# Mutations in a minibinder against UPF0225 protein ETA_15740

The target was UPF0225 protein ETA_15740 from Erwinia tasmaniensis.

Target sequence: MSENCPCGSELQYSVCCGPYLRGGAYPDTPEALMRSRYCAYAQQNLPYLIASWHPSCNAQNFAASLEESFSNTRWHGLRVISTEVLSDQDTGYVTFFARFSENKQQSFLHERSRFLREEQRWYYIDGTFPPTGRNDRCPCGSGKKYKKCCGQH

Starting binder sequence: QRKDDEFLRRYFSGRYFLIARHILRNMSEEEKREVMELIERMGKRGKSRSAILAAVVKRYEEFRRRRQ

Computed backbone of the complex, before any changes:
């Protein structure tokens, strides 16, 4: 029996992100691509990350720095909050919350990621920081207000 | 450090922000000032996040070579 996929889908890795990281298939949706890229970060799989970045981003130009950052970073969980594909069917967004640590210090990444489909493949482009009000439900999924959860200082 | 992160958030987000932050944490204060000026200049010219990050990485690698 395979382990549950690190991407938090509750599916086994072998039938969730595994086929994509092995290279036998391409993700059919922005969400599937985003989940597979999360697994690639957790596994420090640089080739997959570079190959799934949109070619116009020229990710090879920062590949060494990205790889250098891996040794300081561990990923601890992912929650996909929402997904959207625009009417053109070639632009998609995934909003997610991911926990990580840097040199044992806990942190999180809350991002609305943008994806483009070209030649029947989805690619990651860039993202934005979603606005989160102090009294909004925390994006981590706890059900608490942001100010009383991940927004605490 | 917190001011560095606030500056970077104006120009980078998502995965680009994390990479840029990693790079700046490995720079001297003089090197950071030079790179921040580069980021600001490129941002004002409307360059993409990936183009700006590539330029930052190139400059960082030049700094490291000089130290050897």
């Amino acid at each position: 029996m395979s382990e549950n996929c690190p991407c938090g889908s509750e599916l086994q890795y072998s039938v969730c992100c595994g086929p994509y990281l092995r290279g036998g298939a391409y993700p059919d949706t922005p969400e599937a691509l985003m989940r597979s890229r999360y697994c690639a970060y957790a596994q420090q799989n640089l080739p997959y990350l570079i190959a799934s970045w949109h070619p116009s981003c020229n990710a090879q130009n920062f590949a060494a720095s990205l790889e250098e950052s891996f040794s300081n970073t561990r990923w601890h969980g992912l929650r996909v909050i929402s997904t959207e594909v625009l009417s053109d069917q070639d632009t998609g967004y995934v909003t997610f919350f991911a926990r990580f640590s840097e040199n044992k210090q806990q942190s999180f990444l809350h991002e609305r990621s943008r994806f483009l489909r070209e030649e029947q493949r989805w690619y990651y482009i860039d993202g934005t920081f979603p606005p989160t009000g102090r009294n909004d439900r925390c994006p981590c999924g706890s059900g608490k207000k942001y100010k009383k959860c991940c927004g605490q200082h | 450090q917190r001011k560095d992160d606030e500056f970077l958030r104006r120009y980078f987000s998502g995965r680009y922000f994390l990479i840029a932050r990693h790079i700046l944490r490995n720079m001297s204060e003089e090197e950071k000032r030079e790179v921040m000026e580069l980021i600001e200049r490129m941002g004002k010219r409307g360059k993409s996040r990936s183009a700006i990050l590539a330029a930052v990485v190139k400059r960082y690698e030049e700094f490291r070579r000089r130290r050897q």

All structures and effects described here were computed, and none was confirmed by experiment.

## Round 1: R15P/Y16H/H22F

In binder helix 2, R15 lay against target Y41, W53, W75, L109 and Y124, Y16 hydrogen-bonded to target W53 and I125, and H22 met target E68 and S69. Swapped into the starting design, R15P/Y16H/H22F boosted predicted binding, and the variant became the template for further mutations. Proline kept target Y41, W53 and Y124, histidine touched D126, and phenylalanine retained E68 and S69. Removing a charge from largely aromatic surroundings may have helped, although no mutation was isolated.

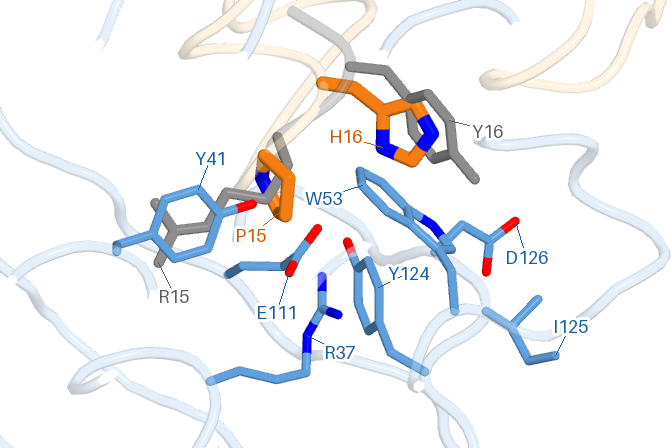
R15P and Y16H (old side chains gray, new ones orange) beside target Y41, W53, Y124 and D126 (blue). These views use one predicted model apiece and draw its polar contacts as dashes; the discussion ignores those that don't recur across predictions.

## Round 2: R9A/S13A/E37R/S50G

Binder R9 in helix 1 hydrogen-bonded to target S107 and F108, and loop residue S13 to target E111, G127 and T128. Binder S50 in helix 4 touched target C57 and F62, while E37 in helix 3 had no steady partner. R9A/S13A/E37R/S50G appeared severely detrimental to predicted binding. Both alanines kept some packing without those hydrogen bonds, and glycine only grazed target F62. A helix loosened by glycine may have compounded the polar losses.

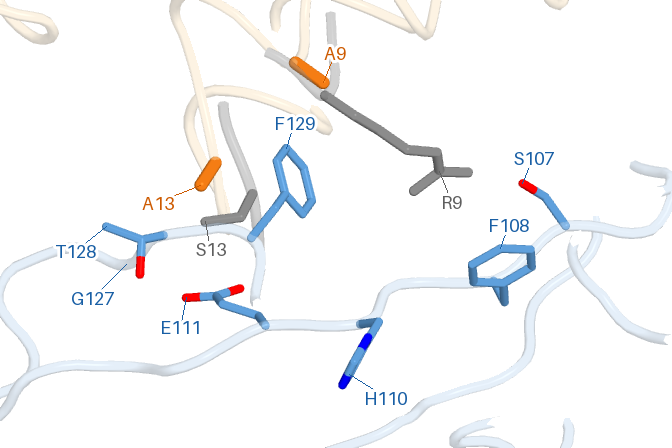
S13A and R9A with target S107, F108, E111 and F129.

## Round 3: A54G/V57A

In binder helix 4, A54 only brushed target N61 and F62, and V57 target N61 and S65. A54G/V57A helped predicted binding slightly and was carried forward. Glycine remained marginal, while alanine settled against target F62, perhaps because smaller side chains allowed a closer approach.

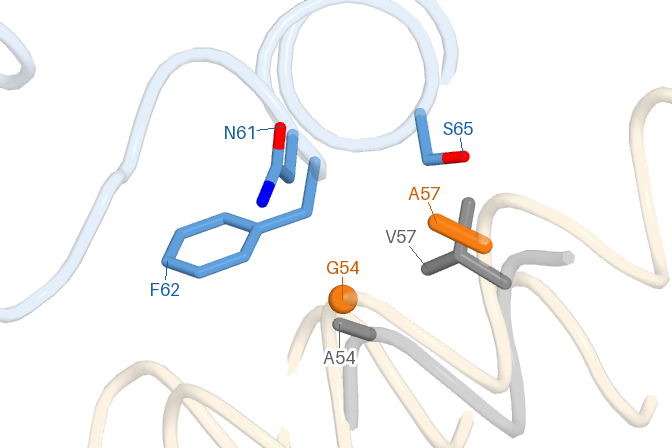
V57A and A54G with target N61, F62 and S65.

## Round 4: R9A/L24F

Binder R9 now rested on target F108, whereas L24 in helix 2 made no lasting contact. Variant R9A/L24F was modelled as equivalent to the template and was set aside. Alanine reached target F129, plausibly trading one small contact for another, and phenylalanine found no partner.

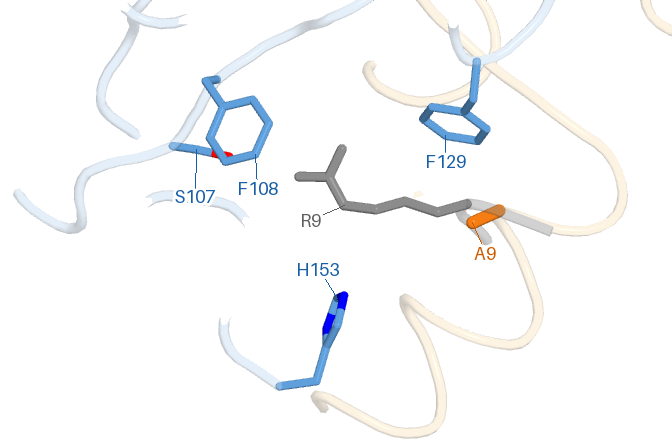
R9A with target F108 and F129.

## Round 5: R9A/R49Q/R64K/R66A

Binder R9 still touched target F108. In helix 4, R49 hydrogen-bonded to the target G127 backbone, R64 paired with target E68, and R66 was unengaged. Swapped into the template, R9A/R49Q/R64K/R66A improved computed binding and was retained. Glutamine and lysine preserved their predecessors' interactions, and binder A9 and F17 met target F129. Binder G14 and H16 gained hydrogen bonds to target E111 and W53, respectively, suggesting better seating around the start of helix 2.

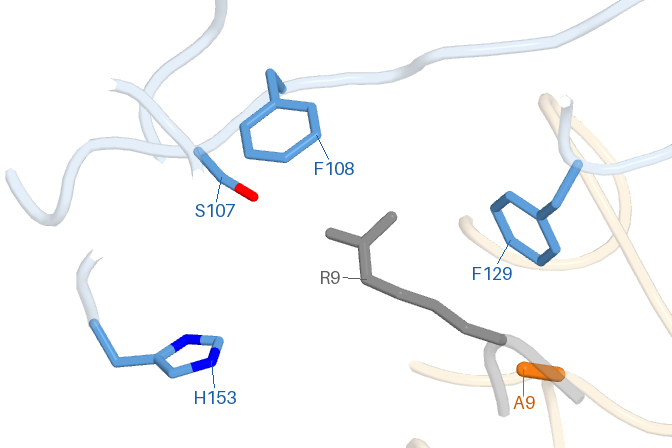
R9A with target S107, F108 and F129.

## Round 6: P15W/H16Y/S50A/Y60R

Binder P15 and H16 both contacted target W53 and Y124, while in helix 4 S50 touched target C57 and Y60 hydrogen-bonded to target E68. P15W/H16Y/S50A/Y60R appeared inconsequential for predicted binding and was not kept. Tryptophan reached target W75 and F96, tyrosine bonded to the I125 backbone, alanine kept C57, and arginine paired with E68. Hydrogen bonds lost by binder S13 may have offset these gains.

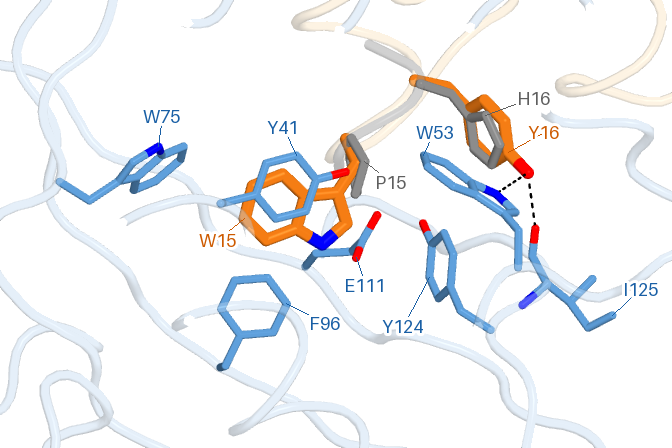
P15W and H16Y with target W53, W75, F96 and I125.

## Round 7: S13N/P15M

Binder S13 hydrogen-bonded to target E111, G127 and T128, and P15 sat against target Y41, W53 and Y124. S13N/P15M hurt predicted binding. Asparagine packed without those bonds, and methionine touched target Y41 and W75. These side chains may have fitted the loop and helix junction poorly, but the contacts did not settle the cause.

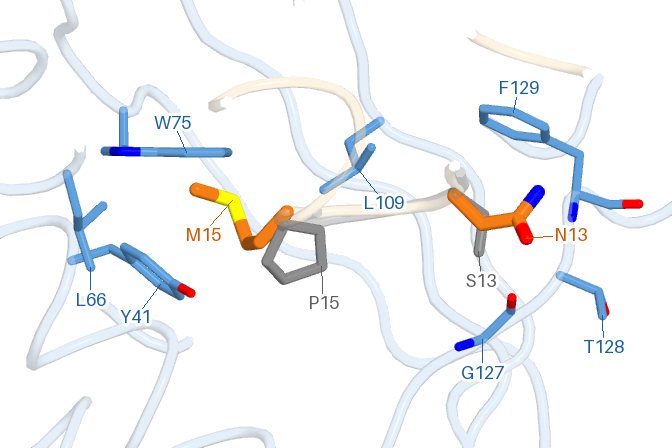
P15M and S13N with target Y41, W75, G127 and T128.

## Round 8: S13A/F17L/E40R/S50A

Binder S13 held the same hydrogen bonds, F17 lay on target F129, S50 touched target C57, and E40 in helix 3 lacked a partner. Variant S13A/F17L/E40R/S50A was predicted to match the template, which stayed. Packing on target T128, F129 and C57 survived, suggesting that the serine's hydrogen bonds were dispensable here.

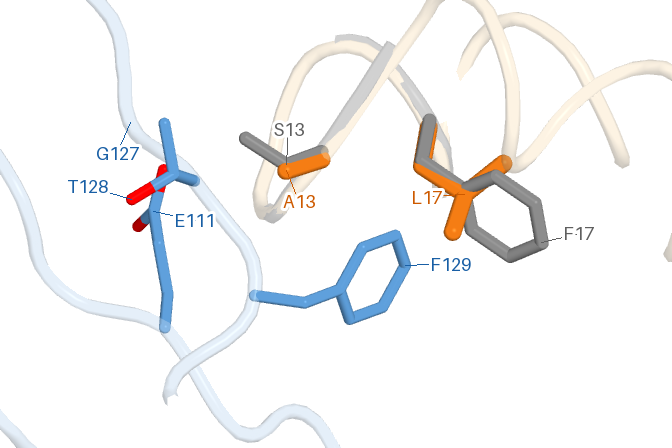
S13A and F17L with target E111, T128 and F129.

## Round 9: F12L/H16Y/S50A

Binder loop residue F12 grazed target F129, H16 hydrogen-bonded to target W53, and S50 met target C57. Swapped into the template, F12L/H16Y/S50A did not alter predicted binding and was dropped. Leucine and alanine reproduced the old contacts. Tyrosine added a bond to the target I125 backbone, possibly balanced by small losses nearby.

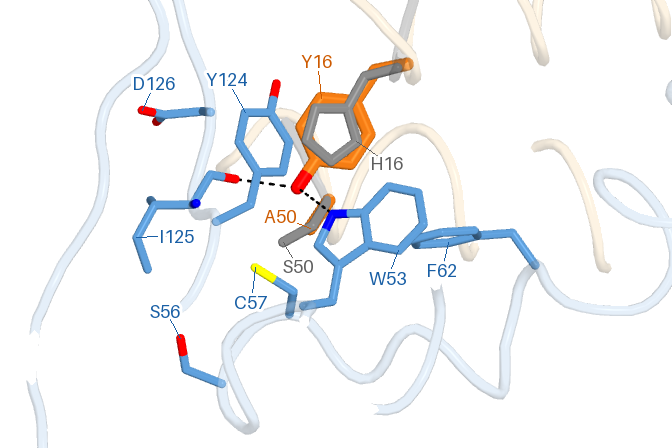
H16Y and S50A with target W53, C57 and I125.

## Round 10: L18Y/I23T

In binder helix 2, L18 contacted target W75, F100 and L109, and I23 target S65. L18Y/I23T appeared neutral for computed binding and was not adopted. Tyrosine kept the hydrophobic contacts and hydrogen-bonded to target S69 and T73, while threonine nearly lost S65. The cost of stripping water from a hydroxyl may have cancelled the new bonds.

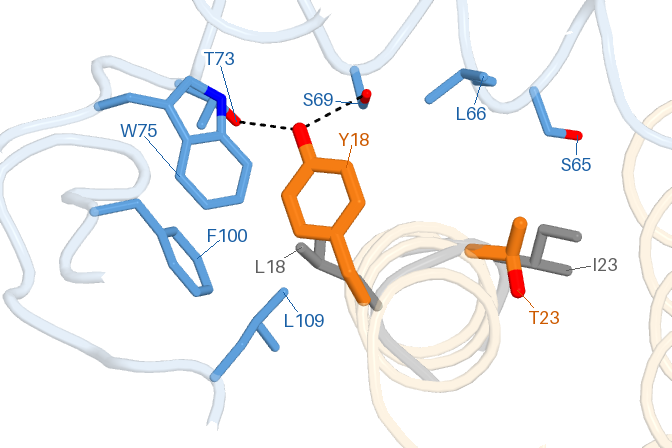
L18Y and I23T with target S65, S69, T73 and W75.

## Round 11: G14Y/H16M/F17W/S50Y

The backbone of binder loop residue G14 bonded to target E111, while binder H16, F17 and S50 met target W53, F129 and C57, respectively. G14Y/H16M/F17W/S50Y greatly hurt predicted binding. The binder shifted, bringing its Y14 against target Y41, W75 and L109, and its S13 away from target E111 and T128. Methionine lacked the bond to target W53, which binder Y50 now supplied. The added bulk probably could not fit the original pose.

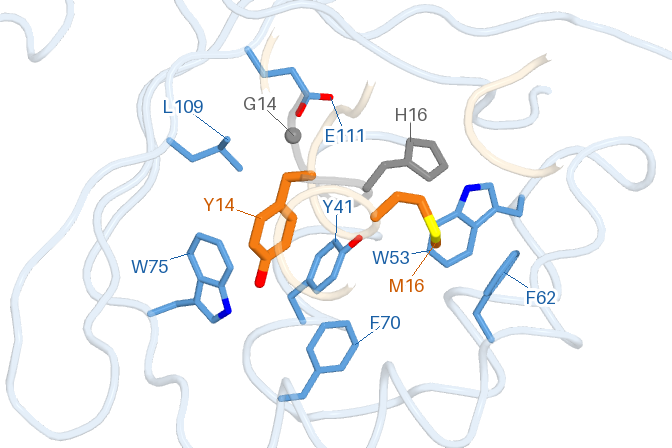
G14Y and H16M with target Y41, W53, W75 and E111.

## Round 12: A9F/L18M/R21D

Binder A9 touched target F129, L18 occupied the patch around target W75, and R21 in helix 2 formed a salt bridge with target E102. Variant A9F/L18M/R21D was modelled as an equivalent binder and was not retained. Phenylalanine disengaged, methionine stayed on the patch, and aspartate placed a like charge near target E102. The contacts did not explain this tolerance.

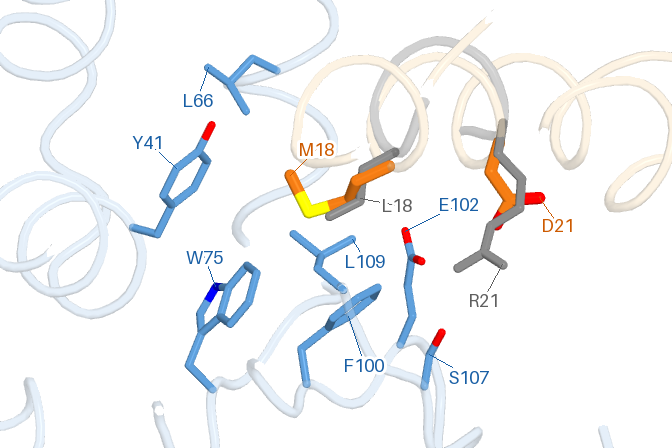
L18M and R21D with target W75, F100 and E102.

## Round 13: P15W/S50A

Binder P15 rested on target Y41, W53 and Y124, and S50 on target C57. Introducing P15W/S50A left predicted binding about the same, so the template stood. Alanine kept its contact, and tryptophan exchanged target W53 for W75, F96 and L109. Binder L18 lost target L109, suggesting that packing was partly just redistributed.

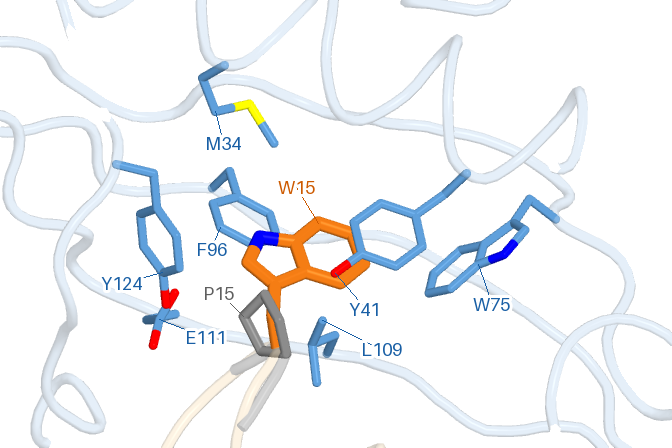
P15W with target Y41, W75, F96 and L109.

## Round 14: A9R/S13V/P15F/F22H

Binder A9 touched target F129, S13 bonded to target E111, P15 met the aromatics around target Y41, and F22 lay on target E68 and S69. A9R/S13V/P15F/F22H appeared inconsequential for modelled binding and was set aside. Phenylalanine reached target M34 and F96, and histidine bonded to E68 and N72. Arginine disengaged and valine lacked the serine's bonds, so gains and losses probably balanced.

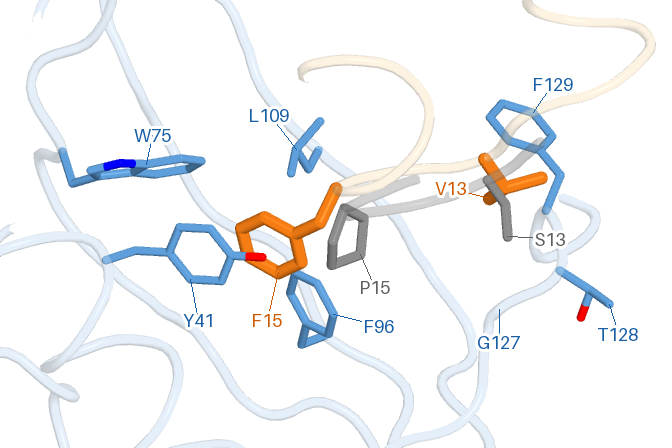
P15F and S13V with target Y41, F96, G127 and T128.

## Round 15: H16Y/S50A

Binder H16 lay among target W53, F62, Y124 and D126, with S50 against target C57. H16Y/S50A did not change predicted binding and was not carried forward. Tyrosine again bonded to the target I125 backbone, but packing on target Y41 and F129 diminished elsewhere, perhaps erasing any benefit.

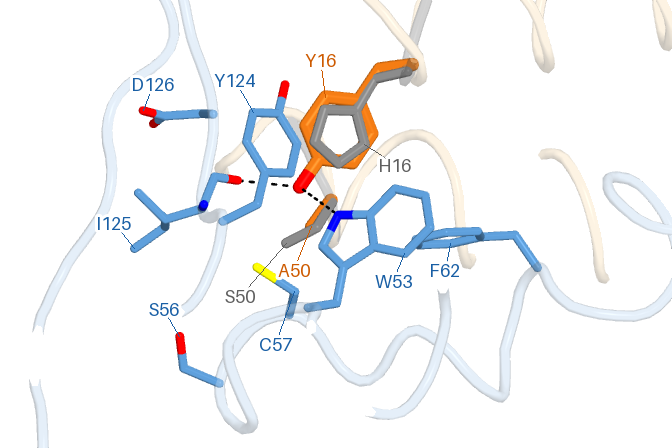
H16Y and S50A with target W53, C57, F62 and I125.

## Round 16: R21I/A57S/K64L

Binder R21 and K64 formed salt bridges with target E102 and E68, respectively, and A57 touched target F62. Variant R21I/A57S/K64L behaved as a compromised binder in the prediction. Serine kept target F62 and bonded to S65, but both bridges vanished. Since R21D had been tolerated, the mutations at binder positions 64 and 57 were the likelier causes.

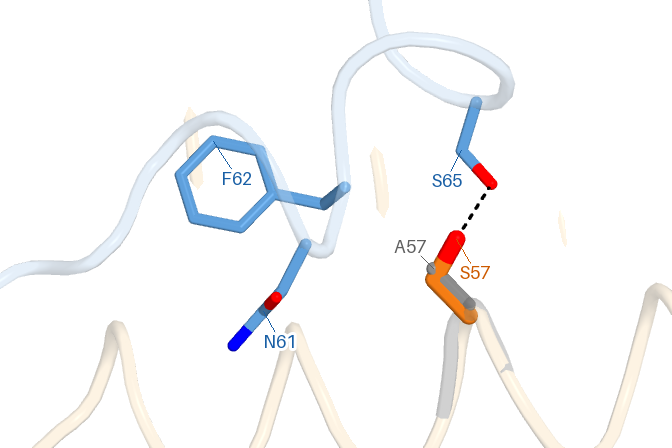
A57S with target N61, F62 and S65.

## Round 17: L18A/K64N

Binder L18 covered target W75, F100 and L109, and K64 paired with target E68. Swapped into the template, L18A/K64N impaired predicted binding. Neither new residue held a contact, so lost hydrophobic burial, lost charge pairing or both were probably responsible.

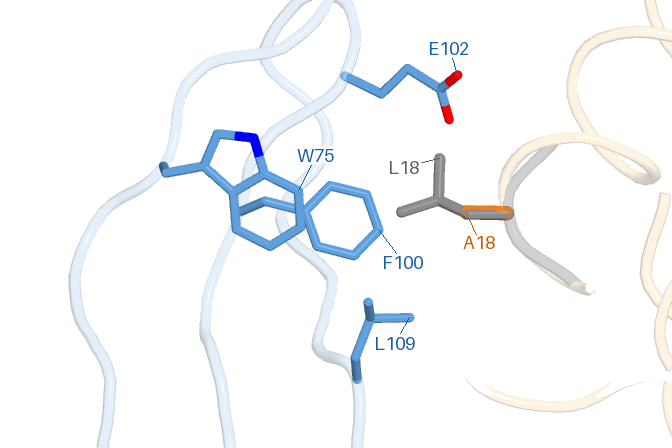
L18A with target W75, F100 and L109.

## Round 18: S28T/R45E/S50A

Binder S28 in a loop and R45 in helix 3 had no stable partners, while S50 touched target C57. S28T/R45E/S50A appeared neutral for predicted binding and was not kept. Alanine preserved the contact and the others stayed unengaged, suggesting that the serine hydroxyl was unnecessary.

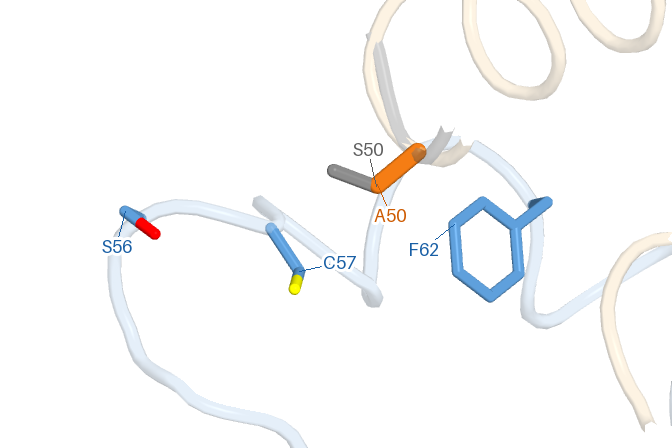
S50A with target S56, C57 and F62.

## What the predictions favored

The best design came from round 5 and combined R9A/R15P/Y16H/H22F/R49Q/A54G/V57A/R64K/R66A. Its predicted binding far exceeded that of the starting design, and its interface was modelled with confidence.

Final binder sequence: QRKDDEFLARYFSGPHFLIARFILRNMSEEEKREVMELIERMGKRGKSQSAILGAVAKRYEEFKRARQ

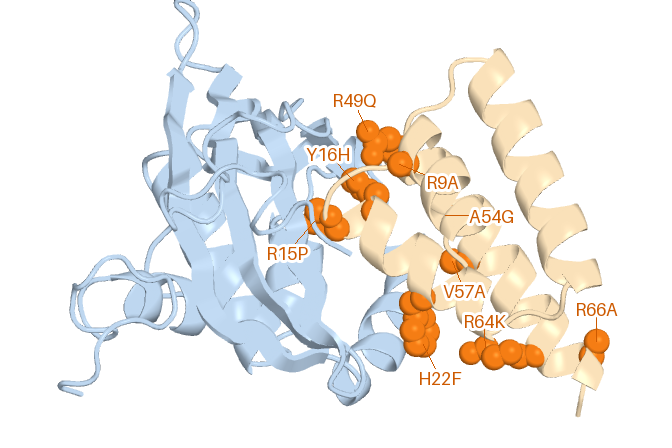
The final complex, with the target pale blue, the binder pale orange and side chains differing from the start as orange spheres.

The predictions favored an interface carried by binder helix 2 and its preceding loop. That meant proline or an aromatic at position 15 against target Y41, histidine or tyrosine at 16 bonding to target W53, and a sizeable hydrophobic or aromatic residue at 18 over target W75 and F100. Serine suited binder position 13, although alanine and valine were tolerated in some combinations, and glycine suited 14.

Binder helix 4 did best with serine or alanine at 50 beside target C57, small residues at 54 and 57 near target F62, and a positive charge at 64 facing target E68. Extra contacts alone did not ensure a predicted gain. The changes to avoid, all inferred from combined mutations, were bulk at binder positions 14 and 50, glycine at 50, the S13N/P15M pair, truncation at 18 and loss of the charge at 64.